Researcher: How does this 70-residue minibinder sit on its target, a DUF4440 domain-containing protein from Euryarchaeota?

Target: MVTDEVRKAIDANNRRFSEGFLKGDASITASVFAGDAVVFPPDAPMIQGRESIEEFWRTVMASGVKEIELTTIELSGSGDYLHERGTGILRVRPPGGTPAEQKIKFVVVWKHTADGWKNIWDIWNSSP

Starting design: DDEEKANKKLKKAAEKLLKALKKALKTGEFHMSPKELLKLIIKIAQSKHPEIKALHKQMVAVLEKINAQQ

The two are predicted to dock like this:
């Protein structure tokens, strides 16, 4: 059973991820990932390692994604591993265009490390 | 061979996108949808090819300037 303390820690990590987008600072967003984390963007190769993941999120921010609002639907697991599923809203301002929203669904695996809970696997795709 | 052909195609797409972004910085007009832009620039960002990596860095710099104007 996931304790309230653990839920608060995951919520704080999700807020930090989103904070990076609001500030346009990919190092903040990347900080929630483990050094050897892997992300799984839709229709693209996997990206491994925090440095490459940071550059990926910097590219996403530069393309016009200004805000990602994350909502946790379920957080479960035990010991040093948790799995989370949820949804997100991306708020996008494209070059020369009108602001838009895009919806996603995601699954994250969290690992408890010496530096706290870290995102180690992160997969998402569009949600109707 | 297949990788080289794919890199040539991606390099051409990256050059075209960079030119369009530089024009958008000057004019404010850009006609690619946000979804198409994100898909293409992520694909460019993941390339290990040195020339494409250099184009990606230039694209990010131009996009950051556009973002600062908006």
């Amino acid at each position: 059973m996931v304790t309230d303390e653990v839920r608060k820690a995951i919520d704080a990590n999700n807020r930090r991820f989103s904070e990076g987008f609001l500030k346009g600072d990919a190092s903040i967003t990347a900080s929630v990932f483990a050094g050897d984390a892997v992300v799984f963007p839709p229709d693209a190769p996997m990206i491994q390692g925090r440095e490459s993941i940071e550059e990926f999120w910097r590219t996403v921010m530069a393309s016009g994604v200004k805000e990602i609002e994350l909502t946790t639907i379920e957080l479960s697991g035990s010991g040093d591993y948790l799995h989370e599923r949820g949804t997100g809203i991306l708020r996008v301002r494209p070059p020369g265009g009108t602001p838009a929203e895009q919806k996603i669904k995601f699954v994250v695996v969290w690992k408890h490390t010496a530096d706290g809970w870290k995102n180690i696997w992160d997969i998402w795709n569009s949600s109707p | 061979d297949d990788e080289e052909k794919a890199n040539k195609k991606l390099k051409k797409a990256a050059e075209k996108l960079l030119k369009a972004l530089k024009k958008a910085l000057k004019t404010g007009e850009f006609h690619m949808s946000p979804k198409e832009l994100l898909k293409l620039i992520i694909k460019i960002a993941q390339s290990k090819h040195p020339e494409i990596k250099a184009l990606h860095k230039q694209m990010v710099a131009v996009l950051e300037k556009i973002n600062a104007q908006q």

Modeller: The binder's second and third helices lie against the target helix spanning E55 to S63. Binder F30, P34, L37 and I66 meet the target loop around P94 and P95. All structures and binding effects here come from computational prediction, with no laboratory measurement behind them. Each candidate is compared with the baseline, the best design so far.

Researcher: What does E64P do in the binder's third helix?

Modeller: It is expected to hurt badly. The glutamate only grazes target R58, but with proline the binder cannot be placed reliably. Proline lacks the backbone hydrogen that helical bonding needs, so the likely cause is a disrupted helix.

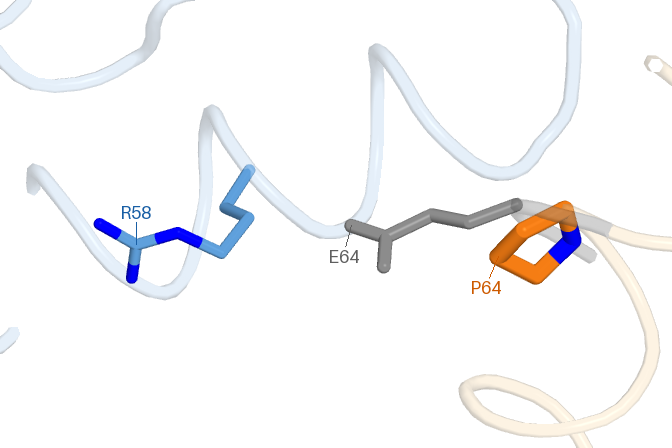
E64P beside target R58, with the old side chain gray, the new one orange and target residues blue. Here and below, any dashes link polar atoms that lie close in one sampled model; some don't hold up in repeat predictions, and the text doesn't count them.

Researcher: And V60N, one turn earlier?

Modeller: That is computed to be unfavorable. The binder's valine lightly brushes target R58, T59 and A62, while the asparagine candidate has no dependable placement. A polar amide may suit this sheltered spot poorly, and asparagine is also a weak helix former.

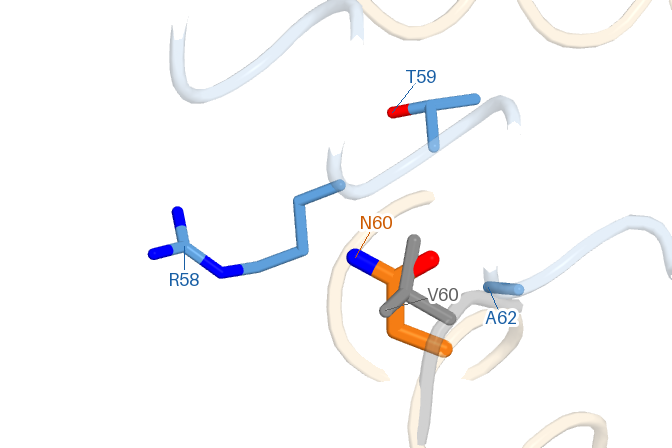
V60N with target R58, T59 and A62.

Researcher: What about P34F, in the second helix?

Modeller: The modelled interface improves greatly, and this becomes the baseline. Proline rests only on target P94, whereas phenylalanine also reaches S63, G64, V65 and V92. The ring seems to fill the space between the target's helix and its proline-rich loop. That apparently outweighs binder L37 losing target S63 and binder L38 losing target V60.

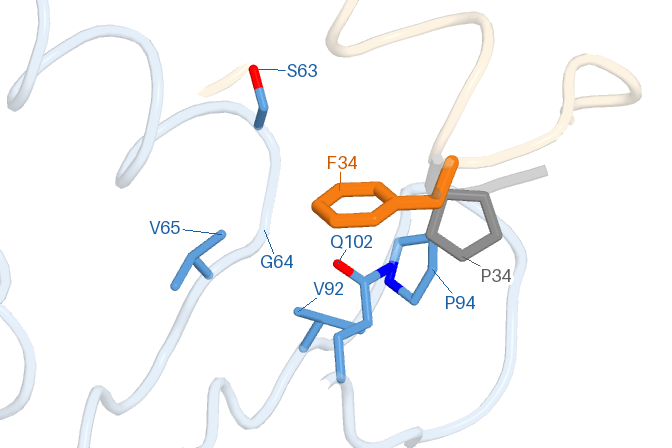
P34F among target S63, G64, V65, V92, P94 and Q102.

Researcher: How does K19R fare in the first helix?

Modeller: It is about level by the score, so lysine stays. Neither side chain makes lasting contact with the target, and the swap preserves the positive charge.

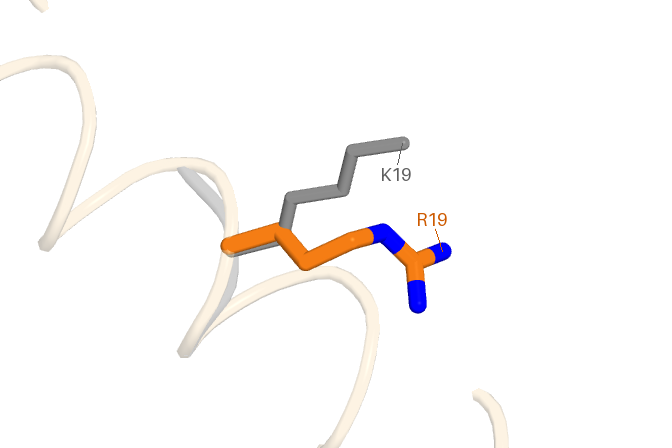
K19R, with no target residue near enough to draw.

Researcher: What happens with N67Y, late in the third helix?

Modeller: The modelled interface deteriorates sharply. In the baseline, asparagine hydrogen-bonds to target K66 and the backbone of M61 and A62. Tyrosine bonds instead to the backbone of target S63 and R93 and packs against that area. Meanwhile, binder L63, I66 and Q70 lose their respective contacts with target S63, P95 and G96. The bulky ring probably makes its contacts at its neighbors' expense.

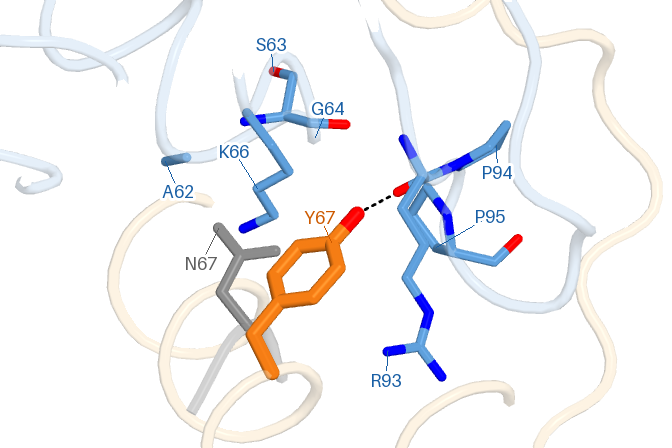
N67Y with target A62, S63, G64, K66 and R93.

Researcher: And E64Y, in the same helix?

Modeller: It is computed to be neutral and is not kept. Tyrosine leans on target A62, which glutamate only skims, while binder Q46 loses contact with target P45. Tolerance of so different a side chain suggests that proline's problem here lies in the backbone.

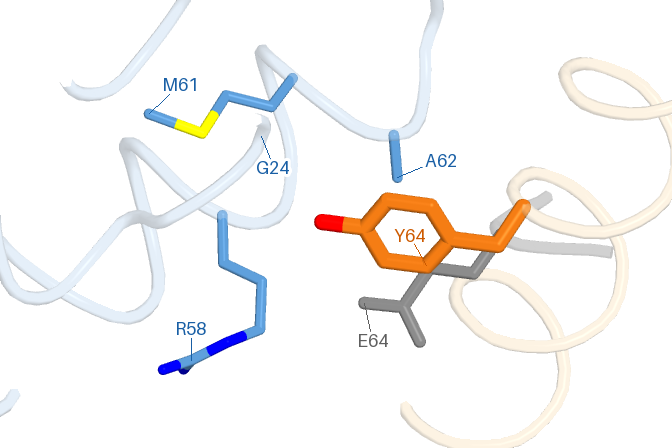
E64Y with target G24, R58, M61 and A62.

Researcher: What does F30W do in the loop before the second helix?

Modeller: It is expected to hurt. Both rings lie against target P95. Binder F34 gains target Q102 and binder L38 gains target V60, while binder Q46 loses target P45. These shifts do not clearly explain the decline.

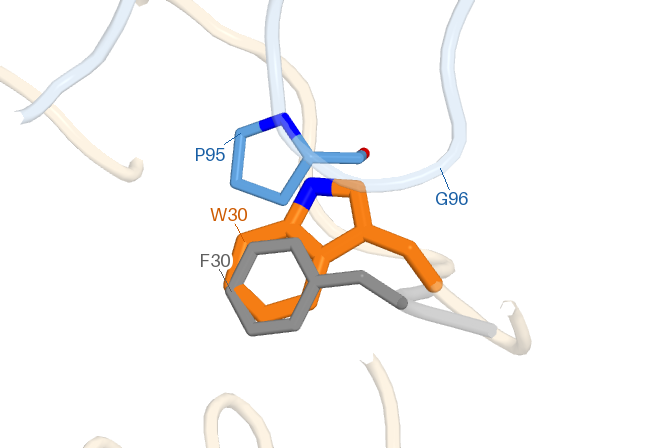
F30W beside target P95 and G96.

Researcher: How about I41M, in the middle of the second helix?

Modeller: It is superior by the score and is carried forward. Either residue sits against target T59, so the visible changes lie elsewhere. Binder F34, L37 and L38 pick up target Q102, S63 and V60 respectively, though binder L63 leaves target S63. Flexible, unbranched methionine may let this helix settle more comfortably against the target.

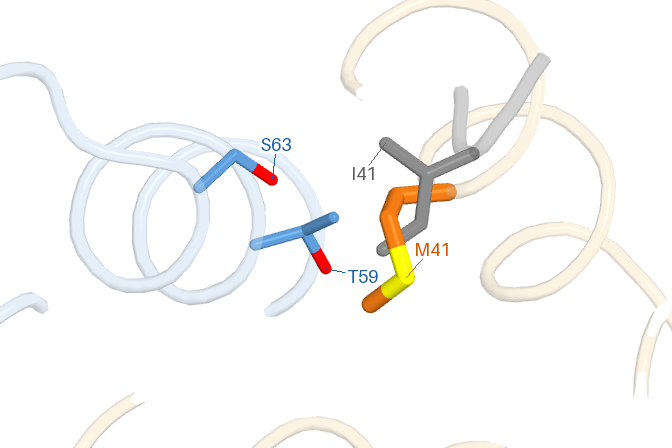
I41M with target T59 and S63.

Researcher: What comes of Q70Y, at the binder's C-terminus?

Modeller: This mutation is computed to be unfavorable. Tyrosine preserves glutamine's packing against target R93 and its hydrogen bond to the G96 backbone, and adds a bond to the P94 backbone. However, the bond from the binder's own backbone to target R93 disappears, which may account for the cost.

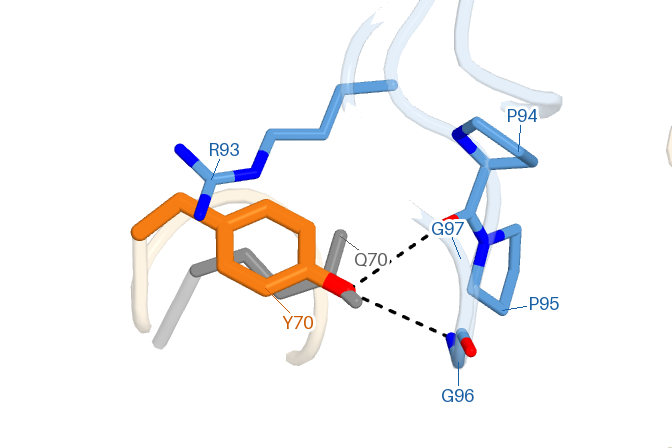
Q70Y alongside target R93 through G97.

Researcher: And Q46R, near the end of the second helix?

Modeller: Little change is expected, and the baseline stands. Glutamine touches target I47, while arginine touches target P45. Trading one contact for another along that loop seems an even exchange.

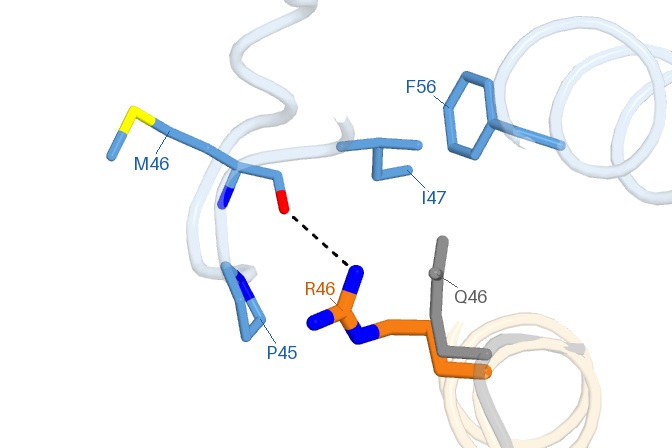
Q46R with target P45, M46, I47 and F56.

Researcher: What does L63F do in the third helix?

Modeller: It is far inferior by the score. Leucine rests on target A62, and phenylalanine extends to S63 and P95 as well. Binder Q70 trades its hydrogen bond to target G96 for one to R93, and binder F34 and L37 lose target Q102 and S63 respectively. The ring may act as a wedge, touching more of the target while pushing the second helix out of position.

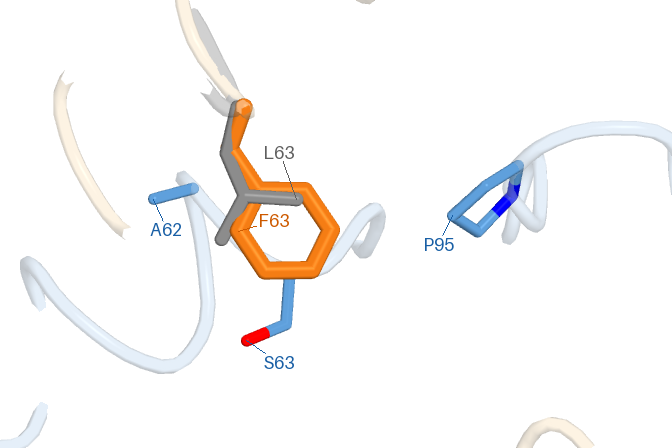
L63F with target A62, S63 and P95.

Researcher: How does F30L compare, back in the binder's loop?

Modeller: The modelled interface holds steady, and phenylalanine stays. Leucine covers target P95 too, which suggests that this contact does not require an aromatic ring.

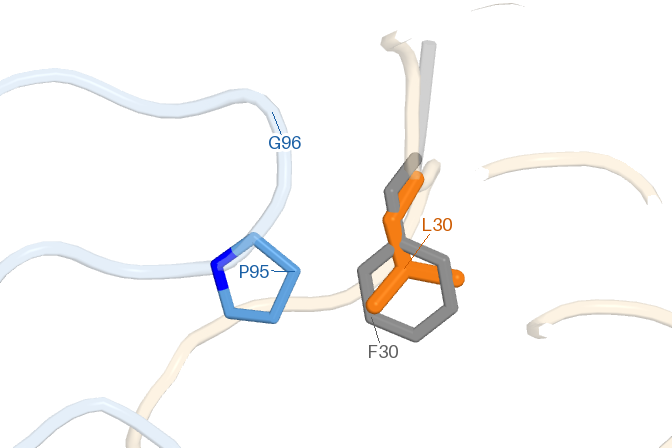
F30L next to target P95 and G96.

Researcher: What about A45M, in the second helix?

Modeller: It is expected to help, and it joins the baseline. Alanine touches target T59, whereas methionine reaches E55 and F56. Binder Q46 loses target I47, and binder H56 and Q70 lose hydrogen bonds to target E55 and G96 respectively. Burying a longer nonpolar side chain against the target's F56 plausibly more than repays those losses.

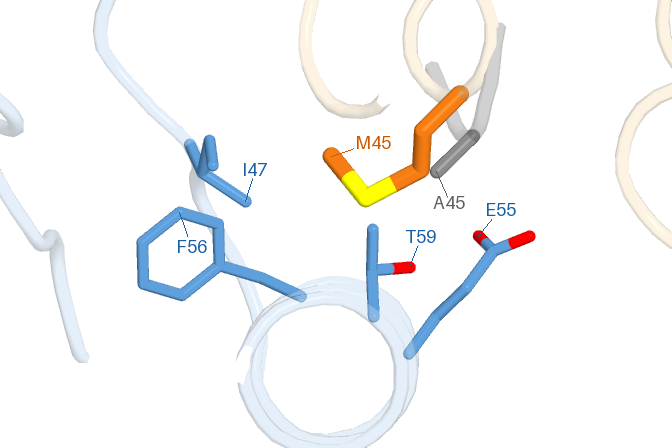
A45M among target I47, E55, F56 and T59.

Researcher: And M41W, one turn back?

Modeller: That is computed to be strongly unfavorable. Methionine lies against target T59, but with tryptophan no trustworthy arrangement of the complex emerges. A site that accepts isoleucine and methionine probably has no room for a rigid double ring.

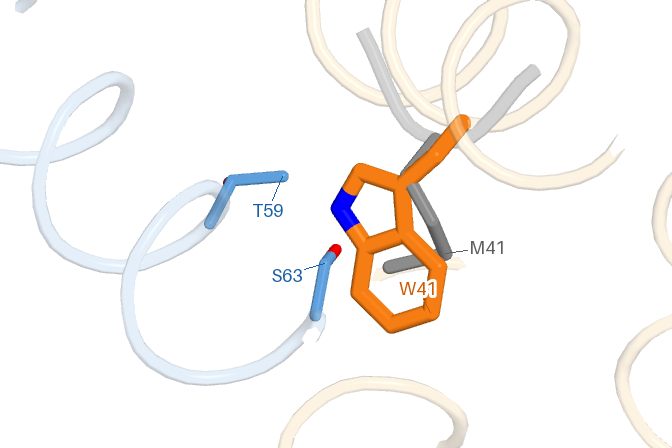
M41W laid onto the baseline's pose, with target T59 and S63.

Researcher: What happens with Q46V?

Modeller: It roughly ties by the score and is not adopted. In this baseline, glutamine touches target P45 and hydrogen-bonds to its backbone. Valine gives up the bond but touches both P45 and I47 on the target, so the bond appears dispensable.

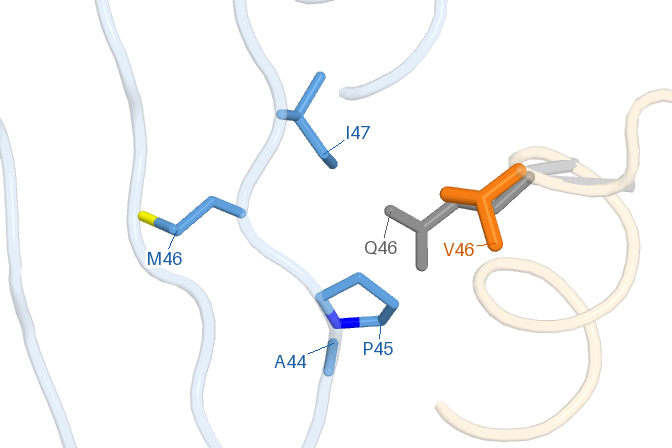
Q46V alongside target A44, P45, M46 and I47.

Researcher: How does F34H fare?

Modeller: It is expected to make little difference, so phenylalanine remains. Histidine keeps the packing against target S63, V92 and P94, loses it at V65 and Q102, and hydrogen-bonds to S63 and Q102. Binder L38 and V60 gain target T59 and A62 respectively, while binder E64 loses a salt bridge to target R58. A polar ring can apparently fill this space too, with hydrogen bonds making up for reduced packing.

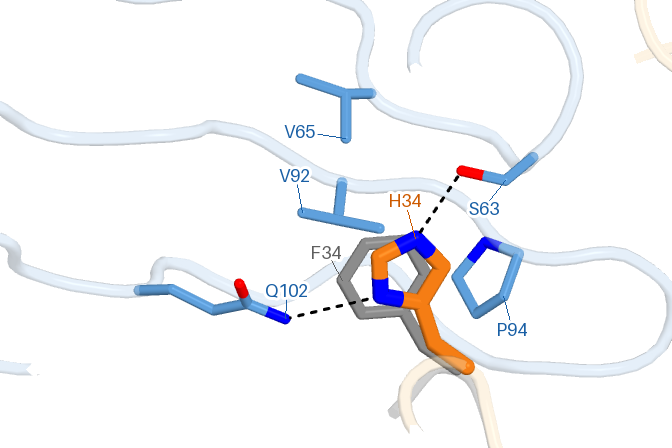
F34H among target S63, V65, V92, P94 and Q102.

Researcher: What does F30Q do?

Modeller: The modelled interface deteriorates. Glutamine still meets target P95, and binder L38 gains target S63, so the contacts alone give no reason. Considering leucine and tryptophan as well, I infer that the target's proline is best covered by a nonpolar side chain of moderate size.

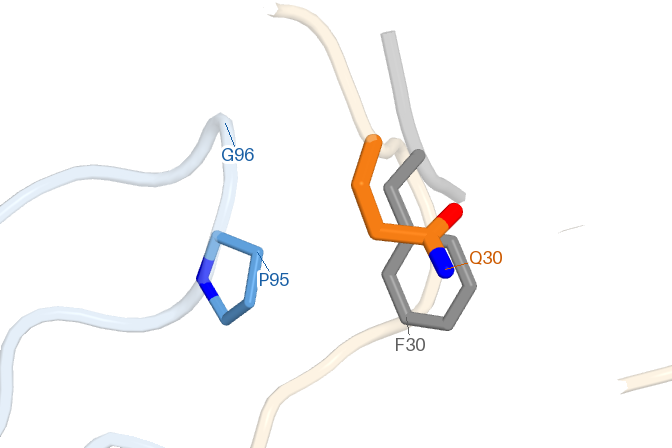
F30Q with target P95 and G96.

Researcher: And I44T, in the second helix?

Modeller: It is computed to be neutral, leaving the baseline unchanged. Neither residue consistently engages the target, which may be why the added polarity is tolerated. Binder H56 shifts its packing from target E55 to T59.

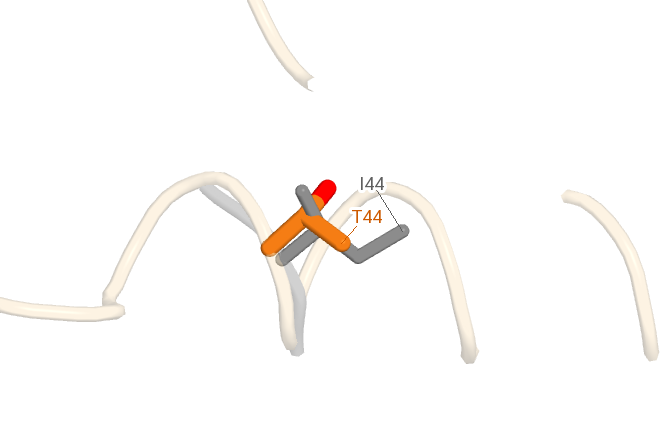
I44T, with no target residue close enough to show.

Researcher: What about M45Q?

Modeller: That candidate is inferior by the score. Glutamine keeps methionine's contact with target F56 but exchanges E55 for T59. Binder Q46 regains target I47, and binder E64 loses its salt bridge to target R58. F34H loses that bridge without a net penalty, so the likelier cause is a polar amide sitting against the target's nonpolar F56.

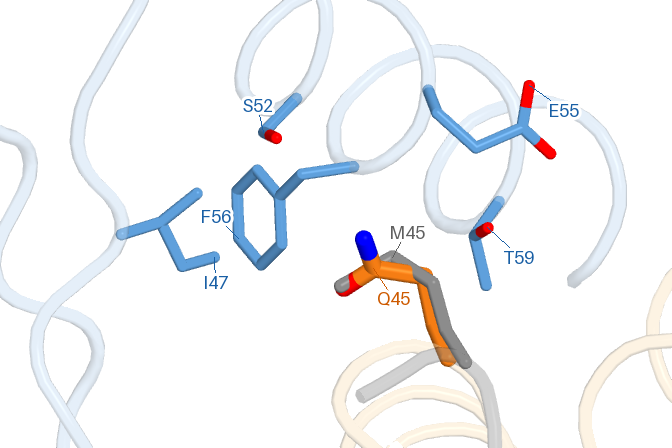
M45Q among target I47, S52, E55, F56 and T59.

Researcher: Which design ranks highest overall?

Modeller: The one combining P34F, I41M and A45M. It is far superior to the start by the score, and its interface is predicted with confidence.

Its sequence is: DDEEKANKKLKKAAEKLLKALKKALKTGEFHMSFKELLKLMIKIMQSKHPEIKALHKQMVAVLEKINAQQ

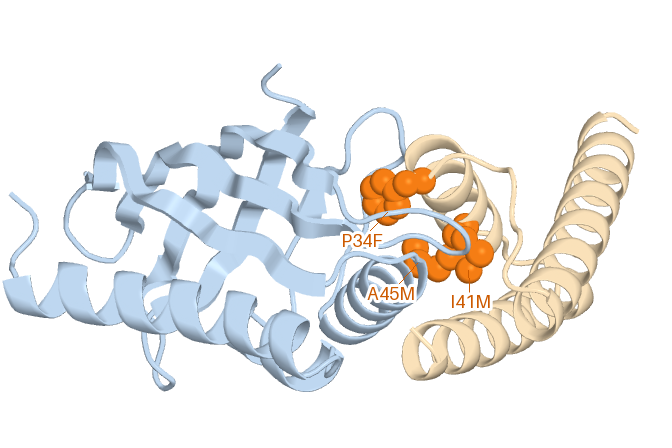
The whole final complex, with the target pale blue, the binder pale orange and the side chains changed by P34F, I41M and A45M as orange spheres.

Researcher: So what does this target want from a binder?

Modeller: The predictions favor a second helix that fits closely along the target's helix. At binder position 34 they favor a ring, phenylalanine or histidine, reaching between target S63, V92 and P94. They prefer flexible, nonpolar methionine at binder position 41, against target T59, and at 45, against target E55 and F56.

Around that core, they favor phenylalanine or leucine at binder position 30 over target P95. In the binder's third helix, they prefer valine to asparagine at 60, leucine at 63 against target A62, and compact asparagine at 67 bonding to the target backbone. Binder positions 19, 44 and 46 tolerate the substitutions tried.

The changes to avoid, according to the predictions, are proline within the helix at binder position 64, glutamine at 30 or 45, tryptophan at 30 or 41, phenylalanine at 63 and tyrosine at 67 or 70. A larger side chain is expected to help only where there seems to be room for it, so its new contacts must be weighed against what its neighbors lose.